# Shaping a minibinder for CheW

The target is the chemotaxis protein CheW from Meiothermus.

Target sequence: MTPAAFQSIWVLRLGEAFLGVEPKALKEVLEVDQLTPVPLVPRPLLGLFAYQGQVIPLFDLSQVLNATPARPGLAALVDAAGQPLAFWIDEVVGLIRILSETRPSETPVLSGLVEEEGRLIGLLDVGRLLTYLSQEVFPPTPLLRPSLQGQVERS

Starting binder sequence: SSESKRFFVDALRAAFEVEIEPGESDDEFLRRFARNATPESLKKRLPGFSDEDIREVLERLRSQ

Structure prediction before any mutation:
């Protein structure tokens, strides 16, 4: 039995999925209208954009959430241990309190599931998200060769 | 954190098609990347970024 916990989360909608994000992890909700694609990197990475002098990667989380892809345009920006990460969302539903017990989830980027106000909400764990995206976007196969280094590195 | 730094390194490797050298740490890679980067090399791979965005990105890379 989990003790009663008073935690607030931002609830975001992505297709038919609802994500809960801790307020300290959700930095901004932004309109993003231009992405620079990275041709050699597959989904879930969709591209890069600039925000306040930072290069921010933007992802499609629909596959890992087993949900319909969000429409492009509105992105959530989260901070995962100092790494800004963005992903498409359809809307910001609101800030709610978690009063129910957290149930386990097999979804890699979620720490659990809660049911509040008639919604099943996946609790996004930004640390797990960073780990998952690192493994899915940059697999151990060699995508780049040393012979391509001459464009950036001259030392 | 070390995990977030590794992620950033991997993103740069992929976006700019450069590799970590044998035995090179993430910090050493970032310093080498920042040393070699120019407004032109950044703009080539980030064509959607404005010139001001490129300048700010380069300043951040070199301030580490």

Every gain, loss or lack of change described here is a computational estimate, and the structures are likewise computed rather than measured.

## The loop before helix 4

Problem: What happens when the binder takes two mutations, glycine 48 to asparagine in a loop and glutamate 56 to lysine in helix 4?

Solution: The variant ranks far higher than the start and becomes the working design. Gly48 hydrogen-bonds through its backbone to target Thr36, whereas Asn48 bonds to the backbone of target Leu35. Position 56 only grazes CheW before and after. The new bond is a plausible cause, but the charge reversal at 56 could also contribute.

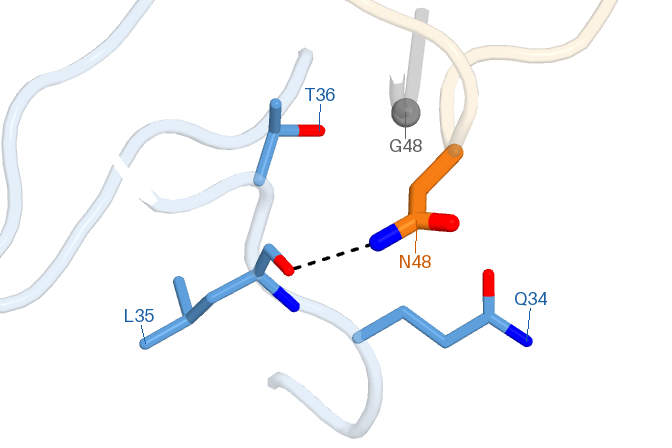
Glycine 48 to asparagine near target Gln34, Leu35 and Thr36, with the old residue in gray, the new in orange and the target's residues in blue. Each close-up shows one of several predicted models, with close polar atoms joined by dashes; the text counts only contacts that most of the models share.

## Helix 1 and helix 4

Problem: How does the binder fare with glutamate 3 to glycine and alanine 14 to valine, both in helix 1?

Solution: It ranks lower, so neither mutation is kept. Val14 reaches target Val41 and Phe138, which alanine only skims. Gly3, however, gives up Glu3's packing against target Leu130 and Thr131 and its hydrogen bond to Thr131. That loss, or glycine's tendency to loosen helices, may outweigh the added contact.

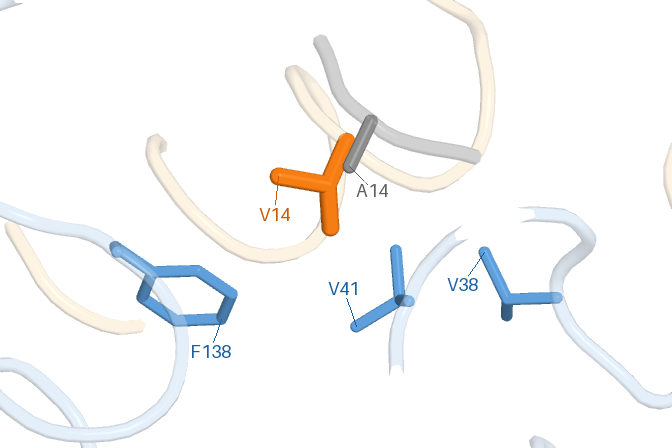
Alanine 14 to valine, with target Val38, Val41 and Phe138.

Problem: What comes of phenylalanine 7 to alanine in helix 1, paired with valine 57 to methionine in helix 4?

Solution: By the model, this variant is far less likely to bind, and it is dropped. Phe7 sits in a largely hydrophobic patch that includes target Phe59, Leu85, Leu130, Leu133 and Phe138, while Val57 rests on target Gly53 and Val55. The variant cannot be placed reliably on CheW. Alanine probably leaves the patch unfilled, though methionine may also fit poorly.

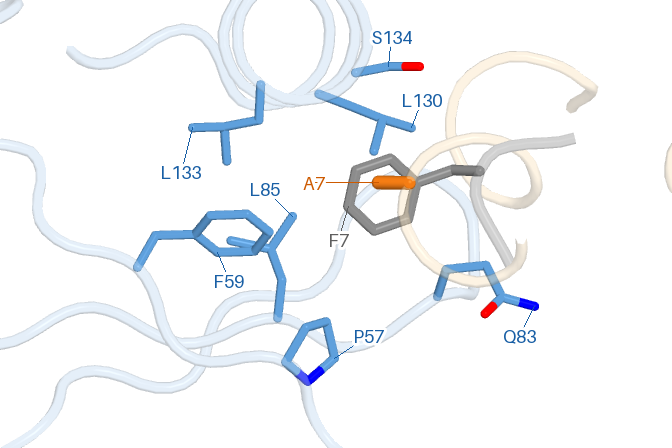
Phenylalanine 7 to alanine amid target Phe59, Leu85, Leu130 and Leu133.

## Position 49 and the helical contacts

Problem: What does phenylalanine 49 to methionine do in the binder's loop?

Solution: The variant ranks far lower, and Phe49 stays. Its ring lies against target Leu48, Ala50, Val55 and CheW's own Phe49, but methionine retains only Ala50. Binder Leu46 picks up target Thr36 and Leu48, apparently too little compensation. A slim, flexible chain seems unable to cover this surface as the ring does.

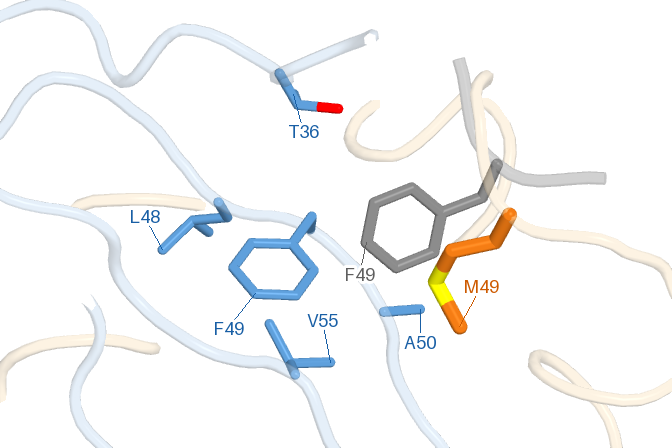
Phenylalanine 49 to methionine beside target Leu48, Phe49, Ala50 and Val55.

Problem: Where does glutamate 3 to phenylalanine, near the start of helix 1, leave the binder?

Solution: It is far less likely to bind, by the model, so Glu3 remains. Phe3 finds no lasting partner, forfeiting the contacts with target Leu130 and Thr131, hydrogen bond included. Binder Phe7 also trades target Leu85 for Pro57. A larger hydrophobic group presumably offers little unless it has somewhere to settle.

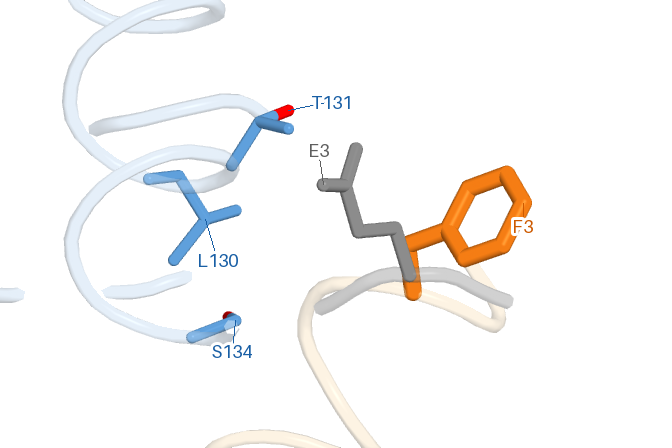
Glutamate 3 to phenylalanine, with target Leu130, Thr131 and Ser134.

Problem: How does helix 4 respond to aspartate 53 to glutamine?

Solution: The variant ranks far lower and is set aside. Both side chains touch target Ala50, and the only lost contact is between binder Ala11 and target Phe138. Aspartate's charge or shorter reach may matter, but the contacts do not explain so large a drop.

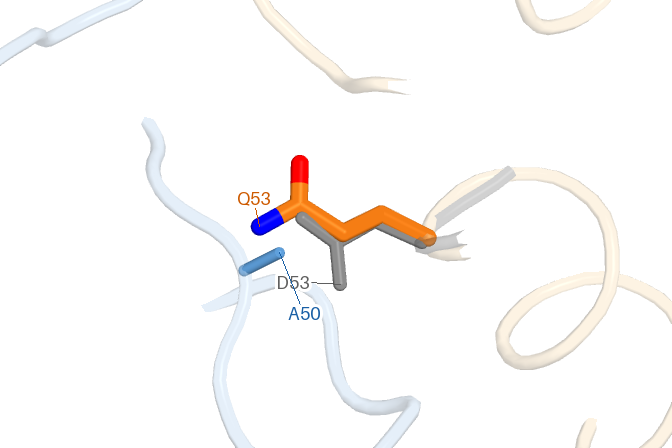
Aspartate 53 to glutamine next to target Ala50.

Problem: What if the binder combines phenylalanine 7 to leucine with leucine 46 to phenylalanine in the loop?

Solution: The pair ranks lower, leaving the working design unchanged. Leu7 holds on to target Phe59, Leu130 and Phe138 but lets go of Gln83, Leu85, Leu133 and Ser134. Phe46 settles against target Thr36, Leu48 and Val55, while binder Phe49 loses Val55. Extra packing at 46 may not repay what the other two positions surrender.

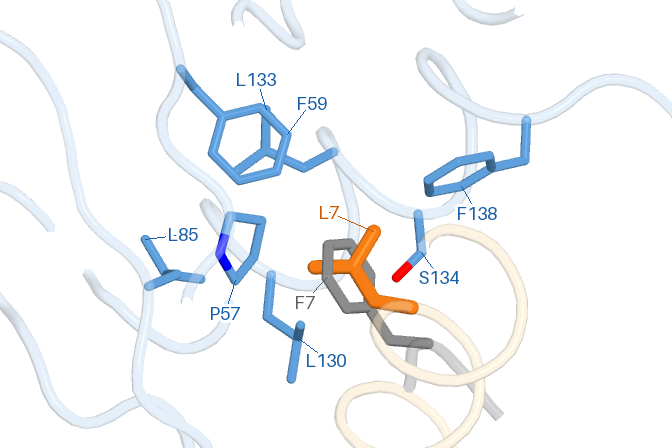
Phenylalanine 7 to leucine among target Phe59, Leu85, Leu130 and Phe138.

Problem: What is the effect of phenylalanine 7 to histidine together with lysine 56 to phenylalanine?

Solution: The model finds this binder far less likely to bind, and both mutations are discarded. Its position on CheW is too uncertain to read contacts from. Histidine's smaller, more polar ring is plausibly a poor match for the hydrophobic patch. Lys56 only brushes target Gly53, but its replacement could share the blame.

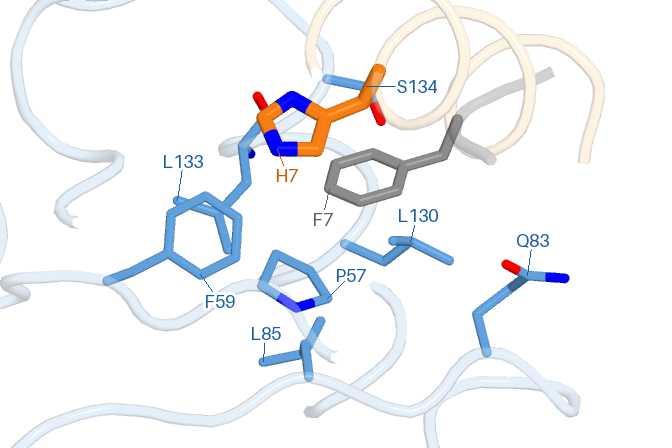
Phenylalanine 7 to histidine, with target Phe59, Leu85, Leu130 and Leu133.

Problem: How do arginine 45 to lysine in helix 3 and phenylalanine 49 to isoleucine in the loop perform?

Solution: Together they rank far lower and are not carried forward. Either residue at 45 makes only glancing contact with target Thr36. Ile49, like methionine, keeps target Ala50 but loses Leu48, Phe49 and Val55. The repeated pattern suggests that this site needs a particular shape as well as hydrophobicity.

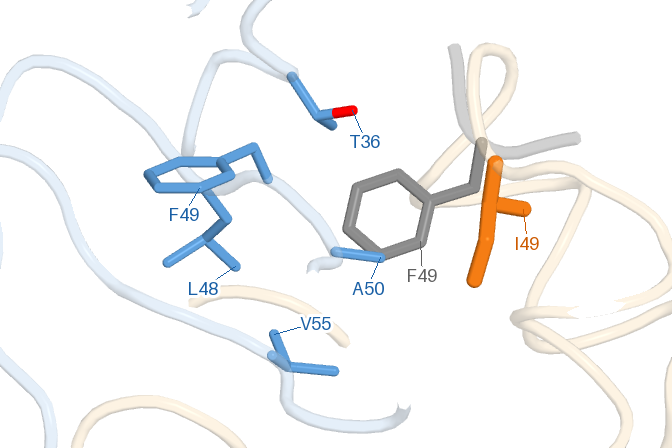
Phenylalanine 49 to isoleucine near target Leu48, Phe49, Ala50 and Val55.

## Polar contacts around the interface

Problem: What follows from glutamate 3 to asparagine in helix 1 and arginine 60 to lysine in helix 4?

Solution: The variant is less likely to bind, by the model, and the working design stands. Asn3 merely grazes target Leu130 and makes no hydrogen bond to Thr131. Lys60 still leans on target Gln54 but lacks arginine's hydrogen bond to it. Both replacements are shorter, and either lost bond could contribute.

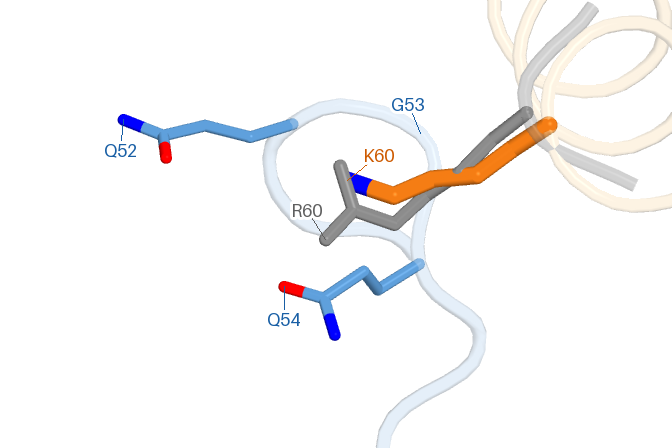
Arginine 60 to lysine beside target Gln52, Gly53 and Gln54.

Problem: How does the binder fare with serine 4 to alanine in helix 1 and asparagine 48 to histidine in the loop?

Solution: It ranks higher, and both mutations enter the working design. His48 preserves the bond to target Leu35's backbone, adds one to Thr36, and nestles against Gln34, Leu35 and Thr36. Ala4 loses serine's bond to the backbone of target Ala81 but stays against Gln83. Histidine's combination of a flat ring and polar nitrogens may explain the gain, as may alanine's preference for helices.

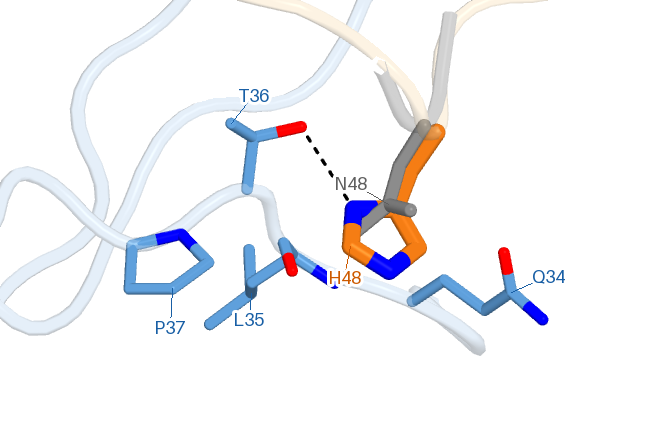
Asparagine 48 to histidine alongside target Gln34, Leu35, Thr36 and Pro37.

Problem: What about glutamate 3 to lysine, along with glutamate 17 to leucine in the loop after helix 1?

Solution: This variant ranks lower, so both glutamates stay. Lys3 still hydrogen-bonds to target Thr131 but no longer packs against it or Leu130. Leu17 touches target Leu40, just as glutamate does. The lost packing may be responsible, or the shift toward positive charge that both mutations bring.

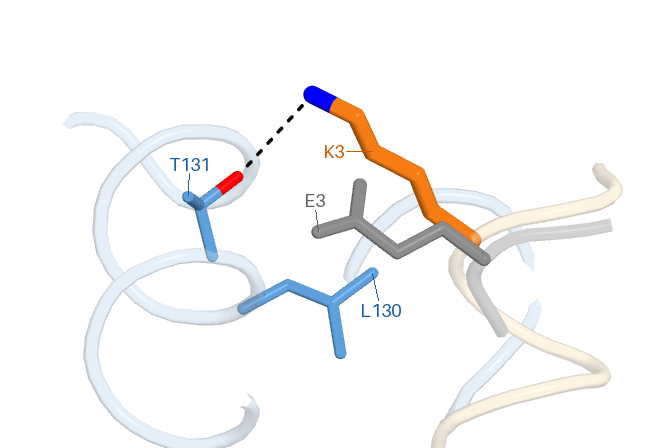
Glutamate 3 to lysine, with target Leu130 and Thr131.

## Nonpolar surfaces and their neighbours

Problem: What results from glutamate 19 to aspartate in a binder loop and valine 57 to asparagine in helix 4?

Solution: By the model, the variant is far less likely to bind, and it goes no further. No dependable arrangement of the complex emerges. Since Glu19 has no consistent contact with CheW, suspicion falls on position 57, where a polar amide replaces the valine covering target Gly53 and Val55. Neither mutation is tested alone, however.

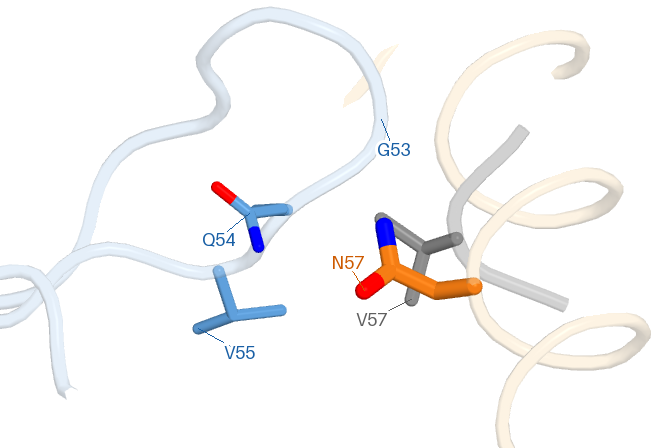
Valine 57 to asparagine near target Gly53, Gln54 and Val55.

Problem: How does helix 1 take glutamate 3 to asparagine when it comes with phenylalanine 7 to tyrosine?

Solution: The combination ranks far lower and is dropped. Asn3 bonds to target Thr131 this time, though without glutamate's packing. Tyr7 keeps target Gln83, Leu130, Leu133 and Phe138 but loses Phe59, Leu85 and Ser134. Its hydroxyl may be hard to accommodate among nonpolar side chains, adding to any cost at position 3.

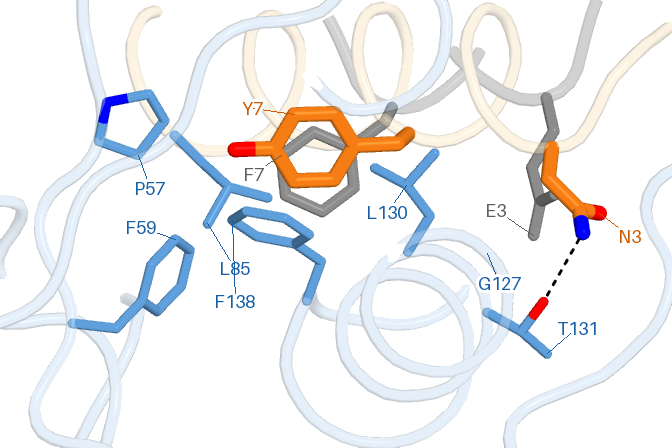
Phenylalanine 7 to tyrosine and glutamate 3 to asparagine, with target Phe59, Leu85, Leu130, Thr131 and Phe138.

Problem: What does the single binder mutation phenylalanine 49 to leucine do?

Solution: It makes the design far less likely to bind, by the model, so phenylalanine is retained. Of the ring's partners, Leu49 reaches only target Ala50. Nearby, binder His48 loses its bond to target Leu35, and binder Asp53 leaves target Ala50. Methionine, isoleucine and leucine all shed the same contacts at 49, which points to a need for the broad aromatic face.

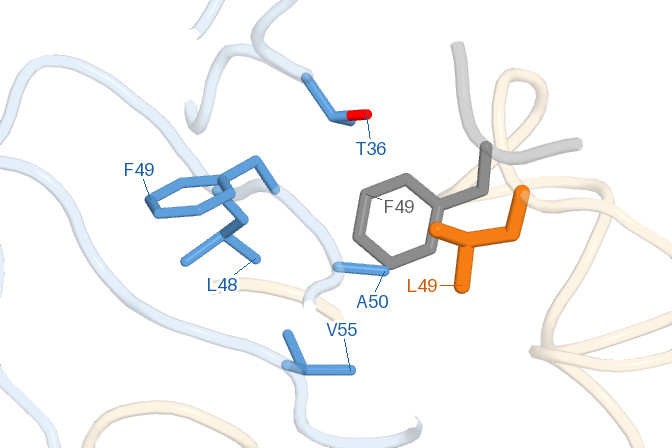
Phenylalanine 49 to leucine beside target Leu48, Phe49, Ala50 and Val55.

## The middle of helix 1

Problem: Where do phenylalanine 8 to tyrosine in helix 1 and glutamate 21 to lysine in the following loop take the binder?

Solution: It ranks lower, and neither is adopted. Both rings at position 8 only skim target Gln83, and position 21 has no regular partner either way. Binder Phe7 loses target Leu85, and binder Ala15 loses target Val38. The helix may shift a little, but the mutated residues' own contacts offer no explanation.

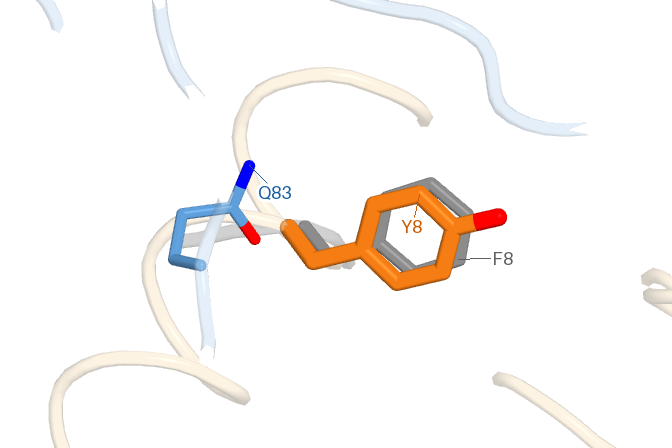
Phenylalanine 8 to tyrosine next to target Gln83.

Problem: What happens with alanine 11 to leucine, one helical turn further on?

Solution: The variant is more likely to bind, by the model, and becomes the working design. Ala11 hardly reaches target Phe138, whereas Leu11 fits against Leu48, Pro57 and Phe138 of CheW. This lone mutation earns the credit, probably by filling hydrophobic space that alanine leaves open. The gain comes even though binder Phe7 loses touch with target Phe59.

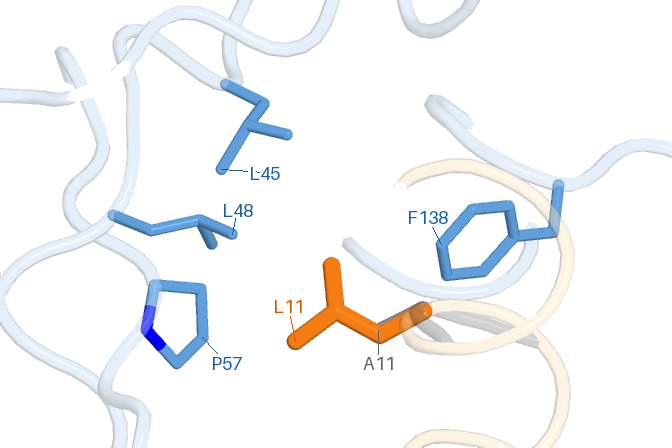
Alanine 11 to leucine among target Leu45, Leu48, Pro57 and Phe138.

Problem: With Leu11 in the binder, what comes of phenylalanine 7 to isoleucine and aspartate 10 to glutamate?

Solution: The variant ranks lower and is not kept. Ile7 retains target Leu130 and Ser134 but misses Gln83, Leu85, Leu133 and Phe138. Glu10 rests on target Phe138 as aspartate does, and binder Glu3 gains a hydrogen bond to target Ser134. Reduced coverage at position 7 seems the likeliest cause.

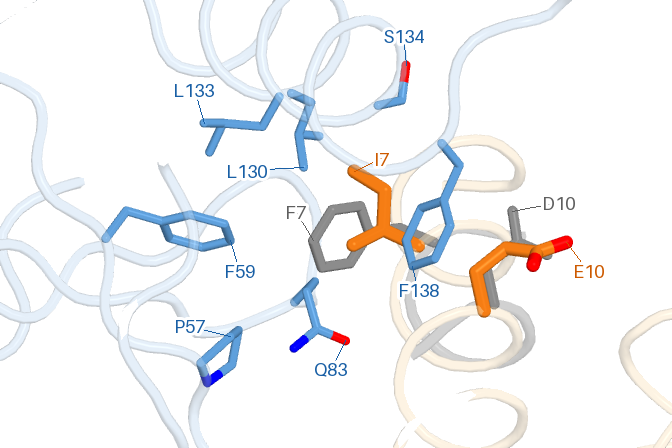
Phenylalanine 7 to isoleucine and aspartate 10 to glutamate, with target Leu130, Leu133, Ser134 and Phe138.

## The whole interface

The best design overall is the variant that introduces Leu11. It ranks far higher than the start, and its interface is predicted with confidence. Relative to the starting binder, it carries serine 4 to alanine, alanine 11 to leucine, glycine 48 to histidine (by way of asparagine) and glutamate 56 to lysine.

Final binder sequence: SSEAKRFFVDLLRAAFEVEIEPGESDDEFLRRFARNATPESLKKRLPHFSDEDIRKVLERLRSQ

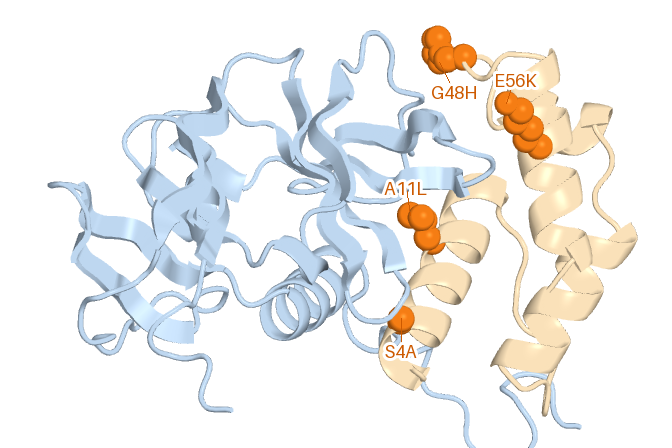
The final complex, with CheW in pale blue, the binder in pale orange and the side chains that differ from the start as orange spheres.

The predictions favor a binder anchored by two phenylalanines. Phe7 covers the patch around target Leu85, Leu130, Leu133 and Phe138, while binder Phe49 lies across the strand residues Leu48, Phe49, Ala50 and Val55 of CheW. A leucine at binder position 11 reaches into both patches. A compact nonpolar valine at 57 appears to suit target Gly53 and Val55, although that evidence comes only from paired mutations.

Around this core, the favored side chains combine packing with hydrogen bonding: Glu3 at target Thr131, and His48, which in the final complex bonds to target Thr36 but no longer to Leu35. The predictions also favor keeping binder Asp53 and, more tentatively, Arg60. They argue against smaller or more polar replacements for Phe7, non-aromatic side chains at 49, and any trade at position 3 that gives up glutamate's packing.